Tuning a minibinder against the RGS domain of RGS7

The target was the RGS domain of rat regulator of G-protein signaling 7, which helps switch off G proteins by speeding their hydrolysis of GTP. The binding site spanned helices and loops, mixing hydrophobic side chains with polar and charged ones.

Target sequence: GMDEALKDPVGREQFLKFLESEFSSENLRFWLAVEDLKKRPIREVPSRVQEIWQEFLAPGAPSAINLDSKSYDKTTQNVKEPGRYTFEDAQEHIYKLMKSDSYPRFIRSSAYQELL

Starting minibinder, 69 residues: EPAFFRRYPLVRKLYRIAIRTLRRYRASGDAVFHRYYGWRLQRVLAVAREELRDDPEALRELEEAVAAA

This is the structural model for those sequences.
């Protein structure tokens, strides 16, 4: 399923290219940025949280993602005291969007079928 | 599909994404997905409109096709 595709570098790259073709790659780029945040040394976390916020969530973000108001508000509060899991709720919502919308189309694509 | 799409294959692609997104918007009962599809529709259409900024007739045809969908 999608979890397995995201663990495999080849599958991940193909899914990213598919999302680029549909103008929705911000979703996977955000998801991957949050995975990376979880693995960073703790001293780097506050700066990385700010980078992710500015790139994906701040007003006018160049790679804006869409969140419901509840998830956005929670994330806005979490950013004030940044940690590895600052974006956990947002990441889950973006995962669900991809799983319900983009991923079903991706697995029907010729690029995916050729990977099998 | 309008004939001008032959001149603008990127706009054709964006239009197909927009129509699929519009259908999902209309069909969605979940508030989270409904908001997402509405936001995504406007975002994709903005890119398509920018591609046609110098071709007002093609832009008019795009708007008519979207309105009819």
């Amino acid at each position: 399923g999608m979890d397995e595709a995201l663990k495999d570098p080849v599958g991940r790259e193909q899914f990213l290219k598919f999302l680029e073709s549909e103008f929705s790659s911000e979703n996977l780029r955000f998801w991957l940025a949050v995975e990376d945040l979880k693995k960073r040394p703790i001293r780097e976390v506050p700066s990385r949280v700010q980078e992710i916020w500015q790139e994906f969530l701040a007003p006018g973000a160049p790679s804006a993602i869409n969140l419901d108001s509840k998830s956005y508000d929670k994330t806005t509060q979490n950013v004030k005291e940044p940690g590895r899991y600052t974006f956990e709720d947002a990441q889950e919502h973006i995962y669900k969007l991809m799983k319900s919308d983009s991923y079903p189309r991706f697995i029907r694509s010729s690029a995916y079928q050729e990977l099998l | 599909e309008p004939a001008f799409f032959r001149r603008y294959p990127l706009v054709r692609k964006l239009y197909r994404i927009a129509i699929r997104t519009l259908r999902r918007y209309r069909a969605s009962g979940d508030a989270v997905f409904h908001r997402y599809y509405g936001w995504r529709l406007q975002r994709v259409l903005a890119v398509a409109r920018e591609e046609l900024r110098d071709d007002p007739e093609a832009l008019r045809e795009l708007e008519e096709a979207v309105a009819a969908a």

The binder met the target with its second and third helices. Helix 2 ran past the target's Ser21, Glu22 and Phe23 toward Asp101 and Arg105, while helix 3 faced the target's loop from Ala64 to Asp68 and the helical surface around Leu97. All structures and outcomes here were computed, with no affinity measured. Each variant was built on and compared with the baseline, meaning the best design up to that point.

The first variant changed tryptophan 39 to glutamine in binder helix 3, where the tryptophan lay against the target's Ala64, Ile65 and Asn66. Predicted binding was far weaker. The binder could no longer be placed reliably, suggesting that it depended on the broad indole ring covering this loop.

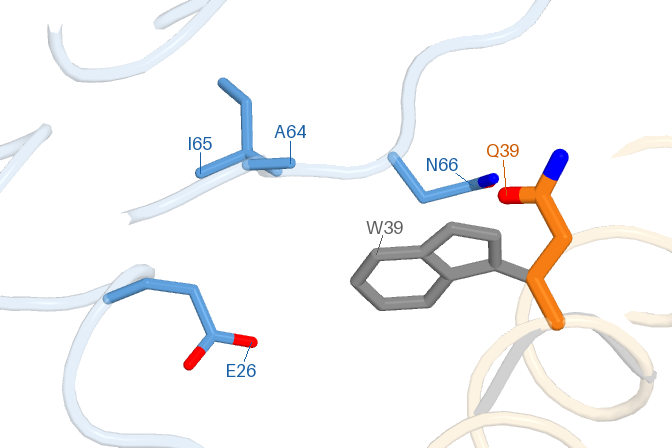
Tryptophan 39 to glutamine, laid onto the baseline pose, with the old side chain gray, the new one orange and target Glu26, Ala64, Ile65 and Asn66 blue. Only one of the repeated predictions is pictured each time, with dashes for its possible hydrogen bonds; some don't hold up in repeat predictions, and the text doesn't count them.

One turn earlier, arginine 35 to serine replaced a side chain that rested on the target's Asp68. This made predicted binding much stronger, and the variant became the baseline. Ser35 only grazed the target's Asn66, so the benefit may have come from removing a bulky residue that fitted poorly beside the loop.

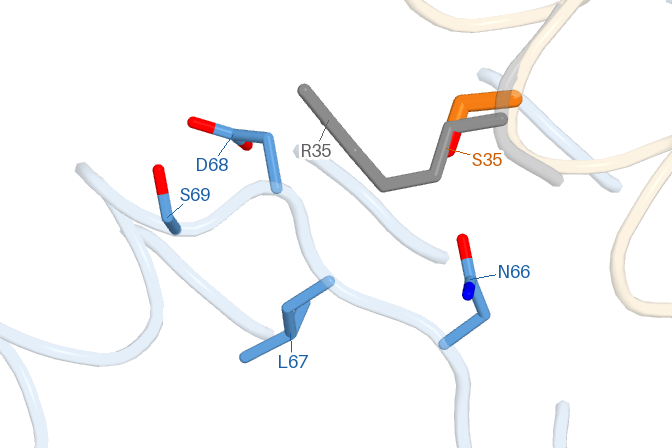
Arginine 35 to serine, with target Asn66, Leu67, Asp68 and Ser69.

In helix 2 came arginine 20 to tryptophan. The arginine formed a salt bridge with the target's Glu22 while lying against the similarly charged target Arg105. Predicted binding weakened sharply. Trp20 still touched Arg105 but could not pair with Glu22, so the salt bridge was probably worth more than any relief from repulsion.

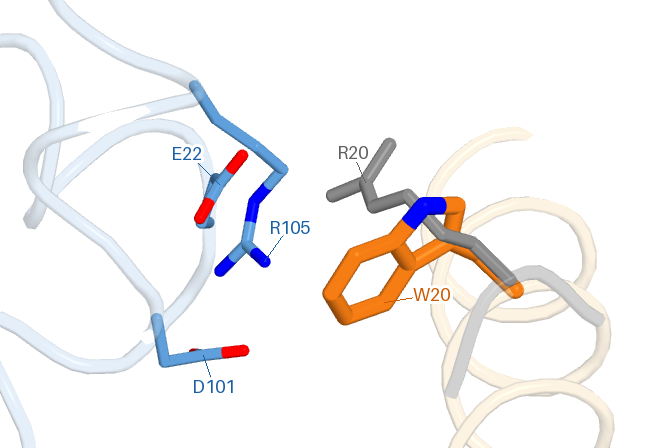
Arginine 20 to tryptophan, with target Glu22, Asp101 and Arg105.

Alanine 31 to glutamate altered a helix 3 position with no consistent target contact. Predicted binding was about the same, and the mutation was not kept. Glu31 found no steady partner either. The binder's Phe33 gained contact with target Lys96, and its Ser35 hydrogen-bonded to target Asn66 and touched Asp68, without evident benefit.

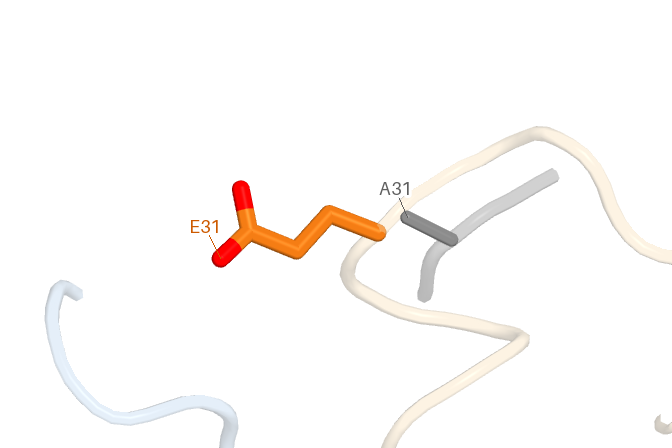
Alanine 31 to glutamate, with no target residue near enough to draw.

Next was leucine 10 to valine, in helix 2, where the leucine leaned on the target's Phe23. Predicted binding hardly moved, and leucine stayed. The shorter valine only brushed the ring, implying that close packing from this position was dispensable.

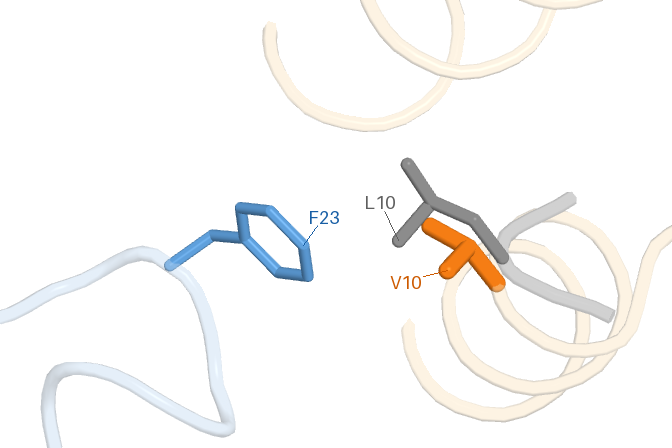
Leucine 10 to valine, beside target Phe23.

Tryptophan 39 to serine returned to the binder residue covering the target's Ala64, Ile65 and Asn66. The result was far weaker predicted binding. As with glutamine, no dependable pose emerged, and presumably neither polar side chain could replace the ring's large, flat surface.

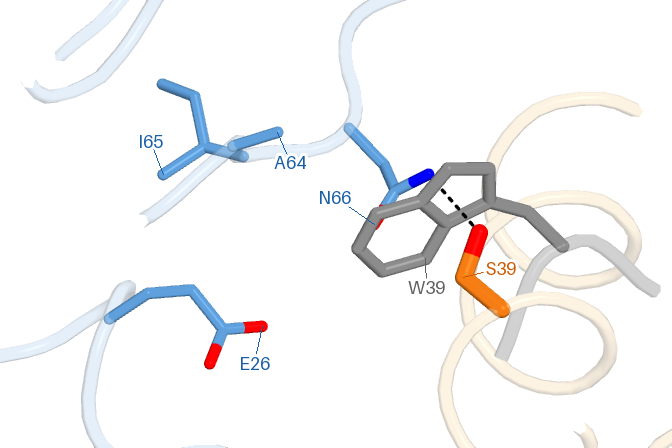
Tryptophan 39 to serine, with target Glu26, Ala64, Ile65 and Asn66.

The following variant combined lysine 13 to histidine in helix 2 with valine 47 to methionine in helix 3. Lys13 touched the target's Ser21 and hydrogen-bonded to its backbone, while Val47 had no regular contact. Predicted binding was stronger, and both mutations entered the baseline. His13 preserved the hydrogen bond, and the longer, flexible Met47 reached the target's Phe23. Extra hydrophobic cover for that ring was a plausible reason, but neither mutation was tested alone.

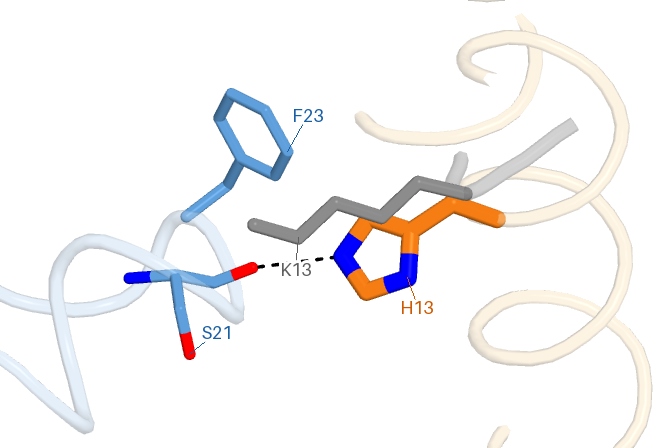
Lysine 13 to histidine, with target Ser21 and Phe23.

Arginine 20 to proline was paired with phenylalanine 33 to tyrosine. The arginine engaged the target's Glu22 and Arg105, and the phenylalanine, in helix 3, sat against the target's Leu97 and Ser100. Together they left predicted binding much weaker. Pro20 made no lasting contact, and Tyr33 retained only Leu97. Proline removed the salt bridge and may have distorted helix 2, though the tyrosine's share of the loss could not be separated.

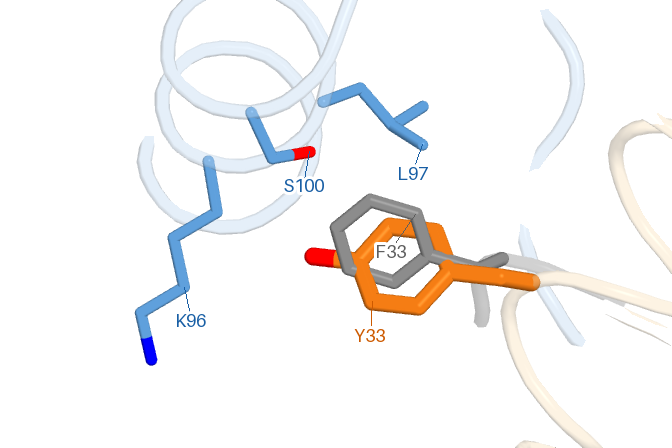
Phenylalanine 33 to tyrosine, with target Lys96, Leu97 and Ser100.

Within helix 3, valine 32 to methionine came with arginine 43 to phenylalanine. Val32 touched the target's Asp68, His93 and Leu97, while Arg43 only skimmed the target's Glu26 and Ala64 in this baseline. Predicted binding was essentially unchanged, and neither was kept. Met32 met the target's His93, Lys96 and Leu97, Phe43 grazed target Phe23, and the binder's Trp39 lost contact with target Ala64 and Ile65. Gains and losses may have cancelled.

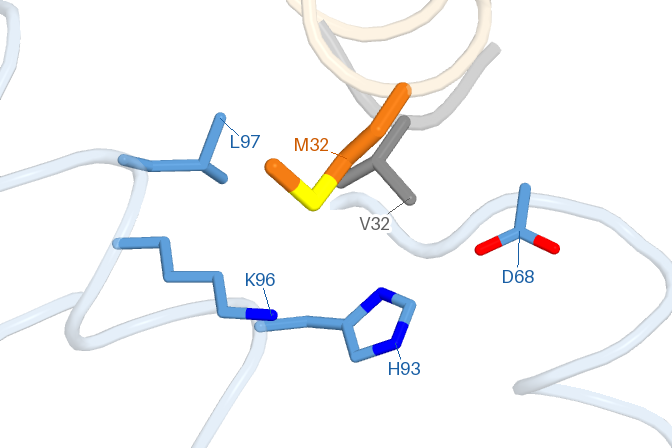
Valine 32 to methionine, with target Asp68, His93, Lys96 and Leu97.

Tyrosine 37 to lysine changed a helix 3 residue that lay against the target's Asp101 and hydrogen-bonded to it. Predicted binding became far weaker. Lys37 formed a salt bridge with Asp101 but brought positive charge near the target's Arg105, and the binder's Trp39 lost touch with target Ala64 and Ile65. The neutral tyrosine likely suited this spot because it could engage the acid without repelling the neighboring base.

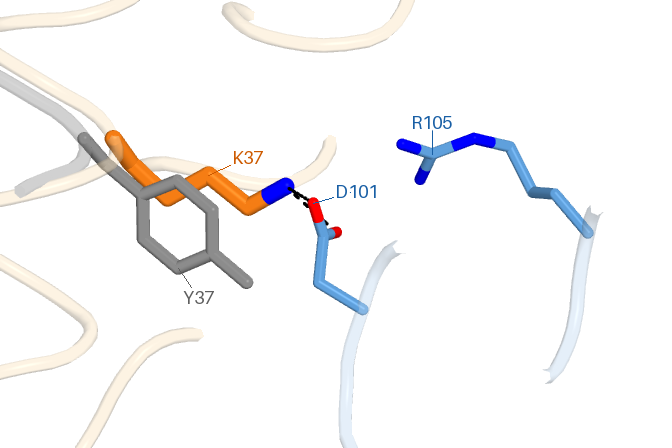
Tyrosine 37 to lysine, with target Asp101 and Arg105.

Alanine 31 to glutamate then came up again, on a baseline that now carried His13 and Met47 and in which the alanine lightly touched the target's Asp68. This time predicted binding was stronger, and Glu31 was carried forward. The contacts did not explain why, since the glutamate sat near the like charge of Asp68. The same mutation had fared differently on two closely related backgrounds.

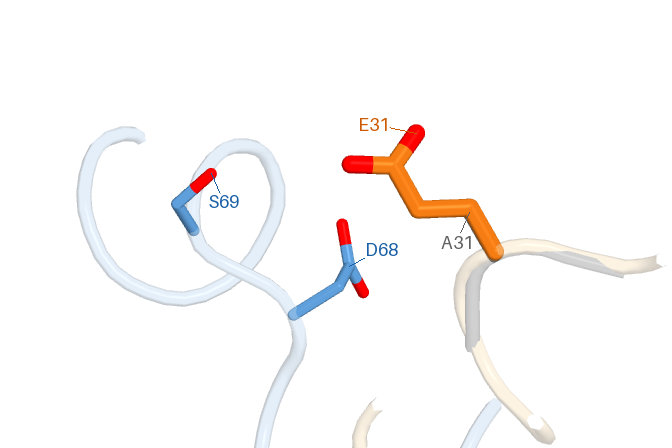
Alanine 31 to glutamate, with target Asp68 and Ser69.

Serine 35 to arginine restored the starting residue where the serine now hydrogen-bonded to the target's Asn66 and rested against Asp68. Weaker predicted binding followed. Arg35 made only glancing contacts along the target's Asn66 to Ser69. The binder's Tyr36 traded its backbone hydrogen bond with Asn66 for simple packing, and its Glu31 was no longer close to Asp68. Both directions of this swap suggested that a small residue let helix 3 settle better against the loop.

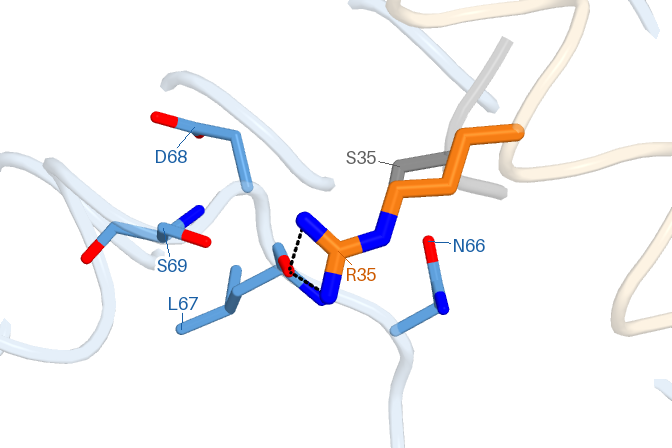
Serine 35 to arginine, with target Asn66, Leu67, Asp68 and Ser69.

Back in helix 2, arginine 24 to lysine changed a residue that formed a salt bridge with the target's Asp101, close to Arg105. Predicted binding held level, and arginine remained. Lys24 made the same bridge, although the binder's Val32 lost contact with target His93. Either positive side chain apparently served here.

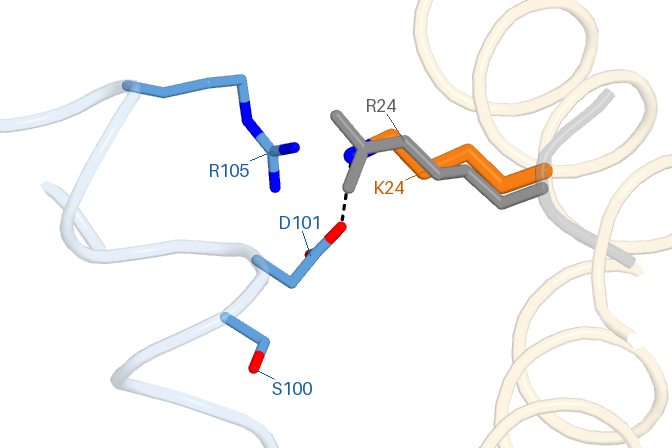
Arginine 24 to lysine, with target Ser100, Asp101 and Arg105.

Another variant joined phenylalanine 33 to asparagine with tyrosine 36 to phenylalanine. Phe33 contacted the target's Leu97 and Ser100. Tyr36, also in helix 3, touched Leu97, hydrogen-bonded to target Asn27 and made a backbone hydrogen bond with target Asn66. Predicted binding fell steeply, and the complex had no trustworthy pose. Losing the ring at 33, the hydroxyl at 36 or both could have been responsible.

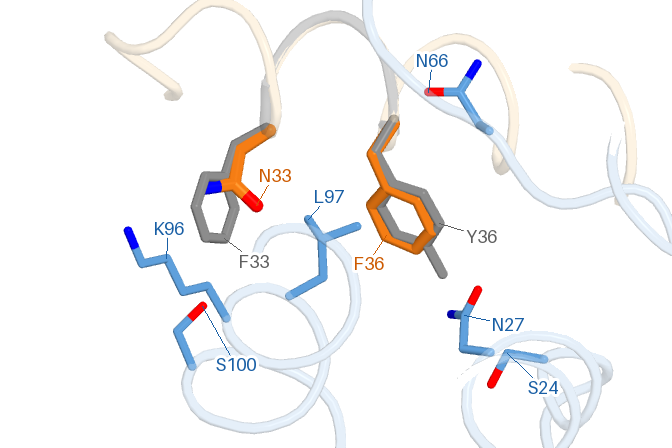
Tyrosine 36 to phenylalanine and phenylalanine 33 to asparagine, laid onto the baseline pose, with target Ser24, Asn27, Asn66, Lys96, Leu97 and Ser100.

Leucine 14 to asparagine altered a helix 2 residue nestled against the target's Phe23. Binding was predicted to be weaker. Asn14 scarcely reached the ring, and the binder's Leu10 lost contact with it, while its His13 and Ile17 gained contact. A polar amide was probably a poor substitute for leucine beside an aromatic side chain.

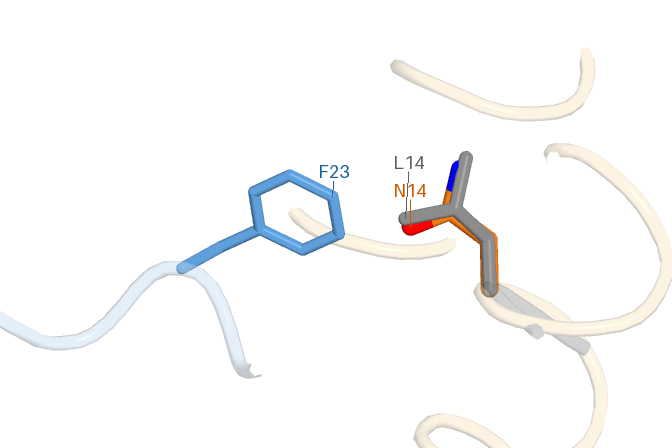
Leucine 14 to asparagine, beside target Phe23.

Arginine 43 to asparagine changed a helix 3 residue that, in this baseline, formed a salt bridge with the target's Glu26 and a hydrogen bond to the backbone of target Ala64. There was little difference in predicted binding, and the baseline stood. Asn43 had no persistent target contact, so the arginine's interactions seemingly added little, in keeping with the earlier variant that carried phenylalanine there.

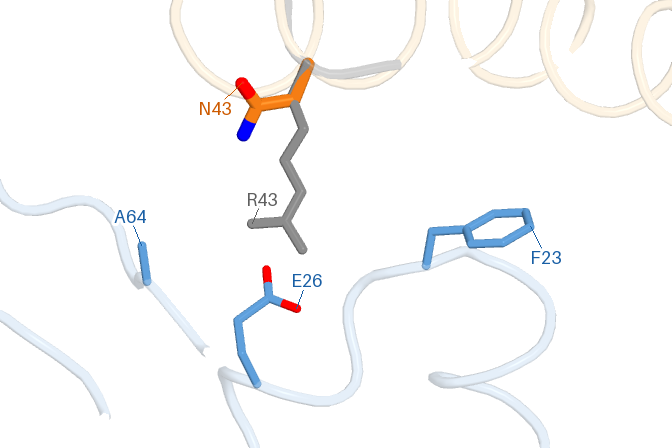
Arginine 43 to asparagine, with target Phe23, Glu26 and Ala64.

The best design overall carried lysine 13 to histidine, alanine 31 to glutamate, arginine 35 to serine and valine 47 to methionine. Its predicted binding was far stronger than that of the start, and its interface was modelled with confidence.

Final sequence: EPAFFRRYPLVRHLYRIAIRTLRRYRASGDEVFHSYYGWRLQRVLAMAREELRDDPEALRELEEAVAAA

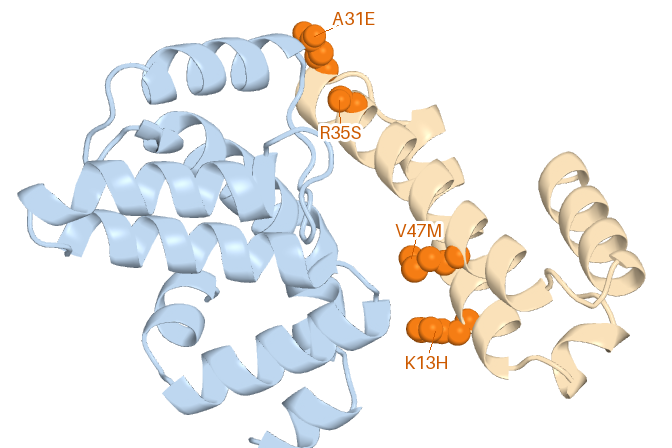
The whole final complex, with the target pale blue, the binder pale orange and side chains that differ from the start as orange spheres.

Against this target, the predictions favored a binder with a large aromatic ring, Trp39, over the target's Ala64 to Asn66, and a small polar residue, Ser35, beside the same loop. They favored binder Arg20 pairing with target Glu22 and a neutral Tyr37 at target Asp101, with either arginine or lysine at binder position 24. The target's Phe23 was best served by a hydrophobic residue at binder position 14. The binder's Phe33 and Tyr36, over target Leu97, were best left in place, though neither was changed alone. Its His13 and Met47 likewise helped as a pair, and Glu31 helped only once they were present, while positions 10 and 43 tolerated the substitutions tried.

The predictions disfavored small or polar replacements for the binder's Trp39, a bulky arginine at 35, asparagine at 14, loss of the salt bridge at 20, and a positive charge at 37 next to the target's Arg105.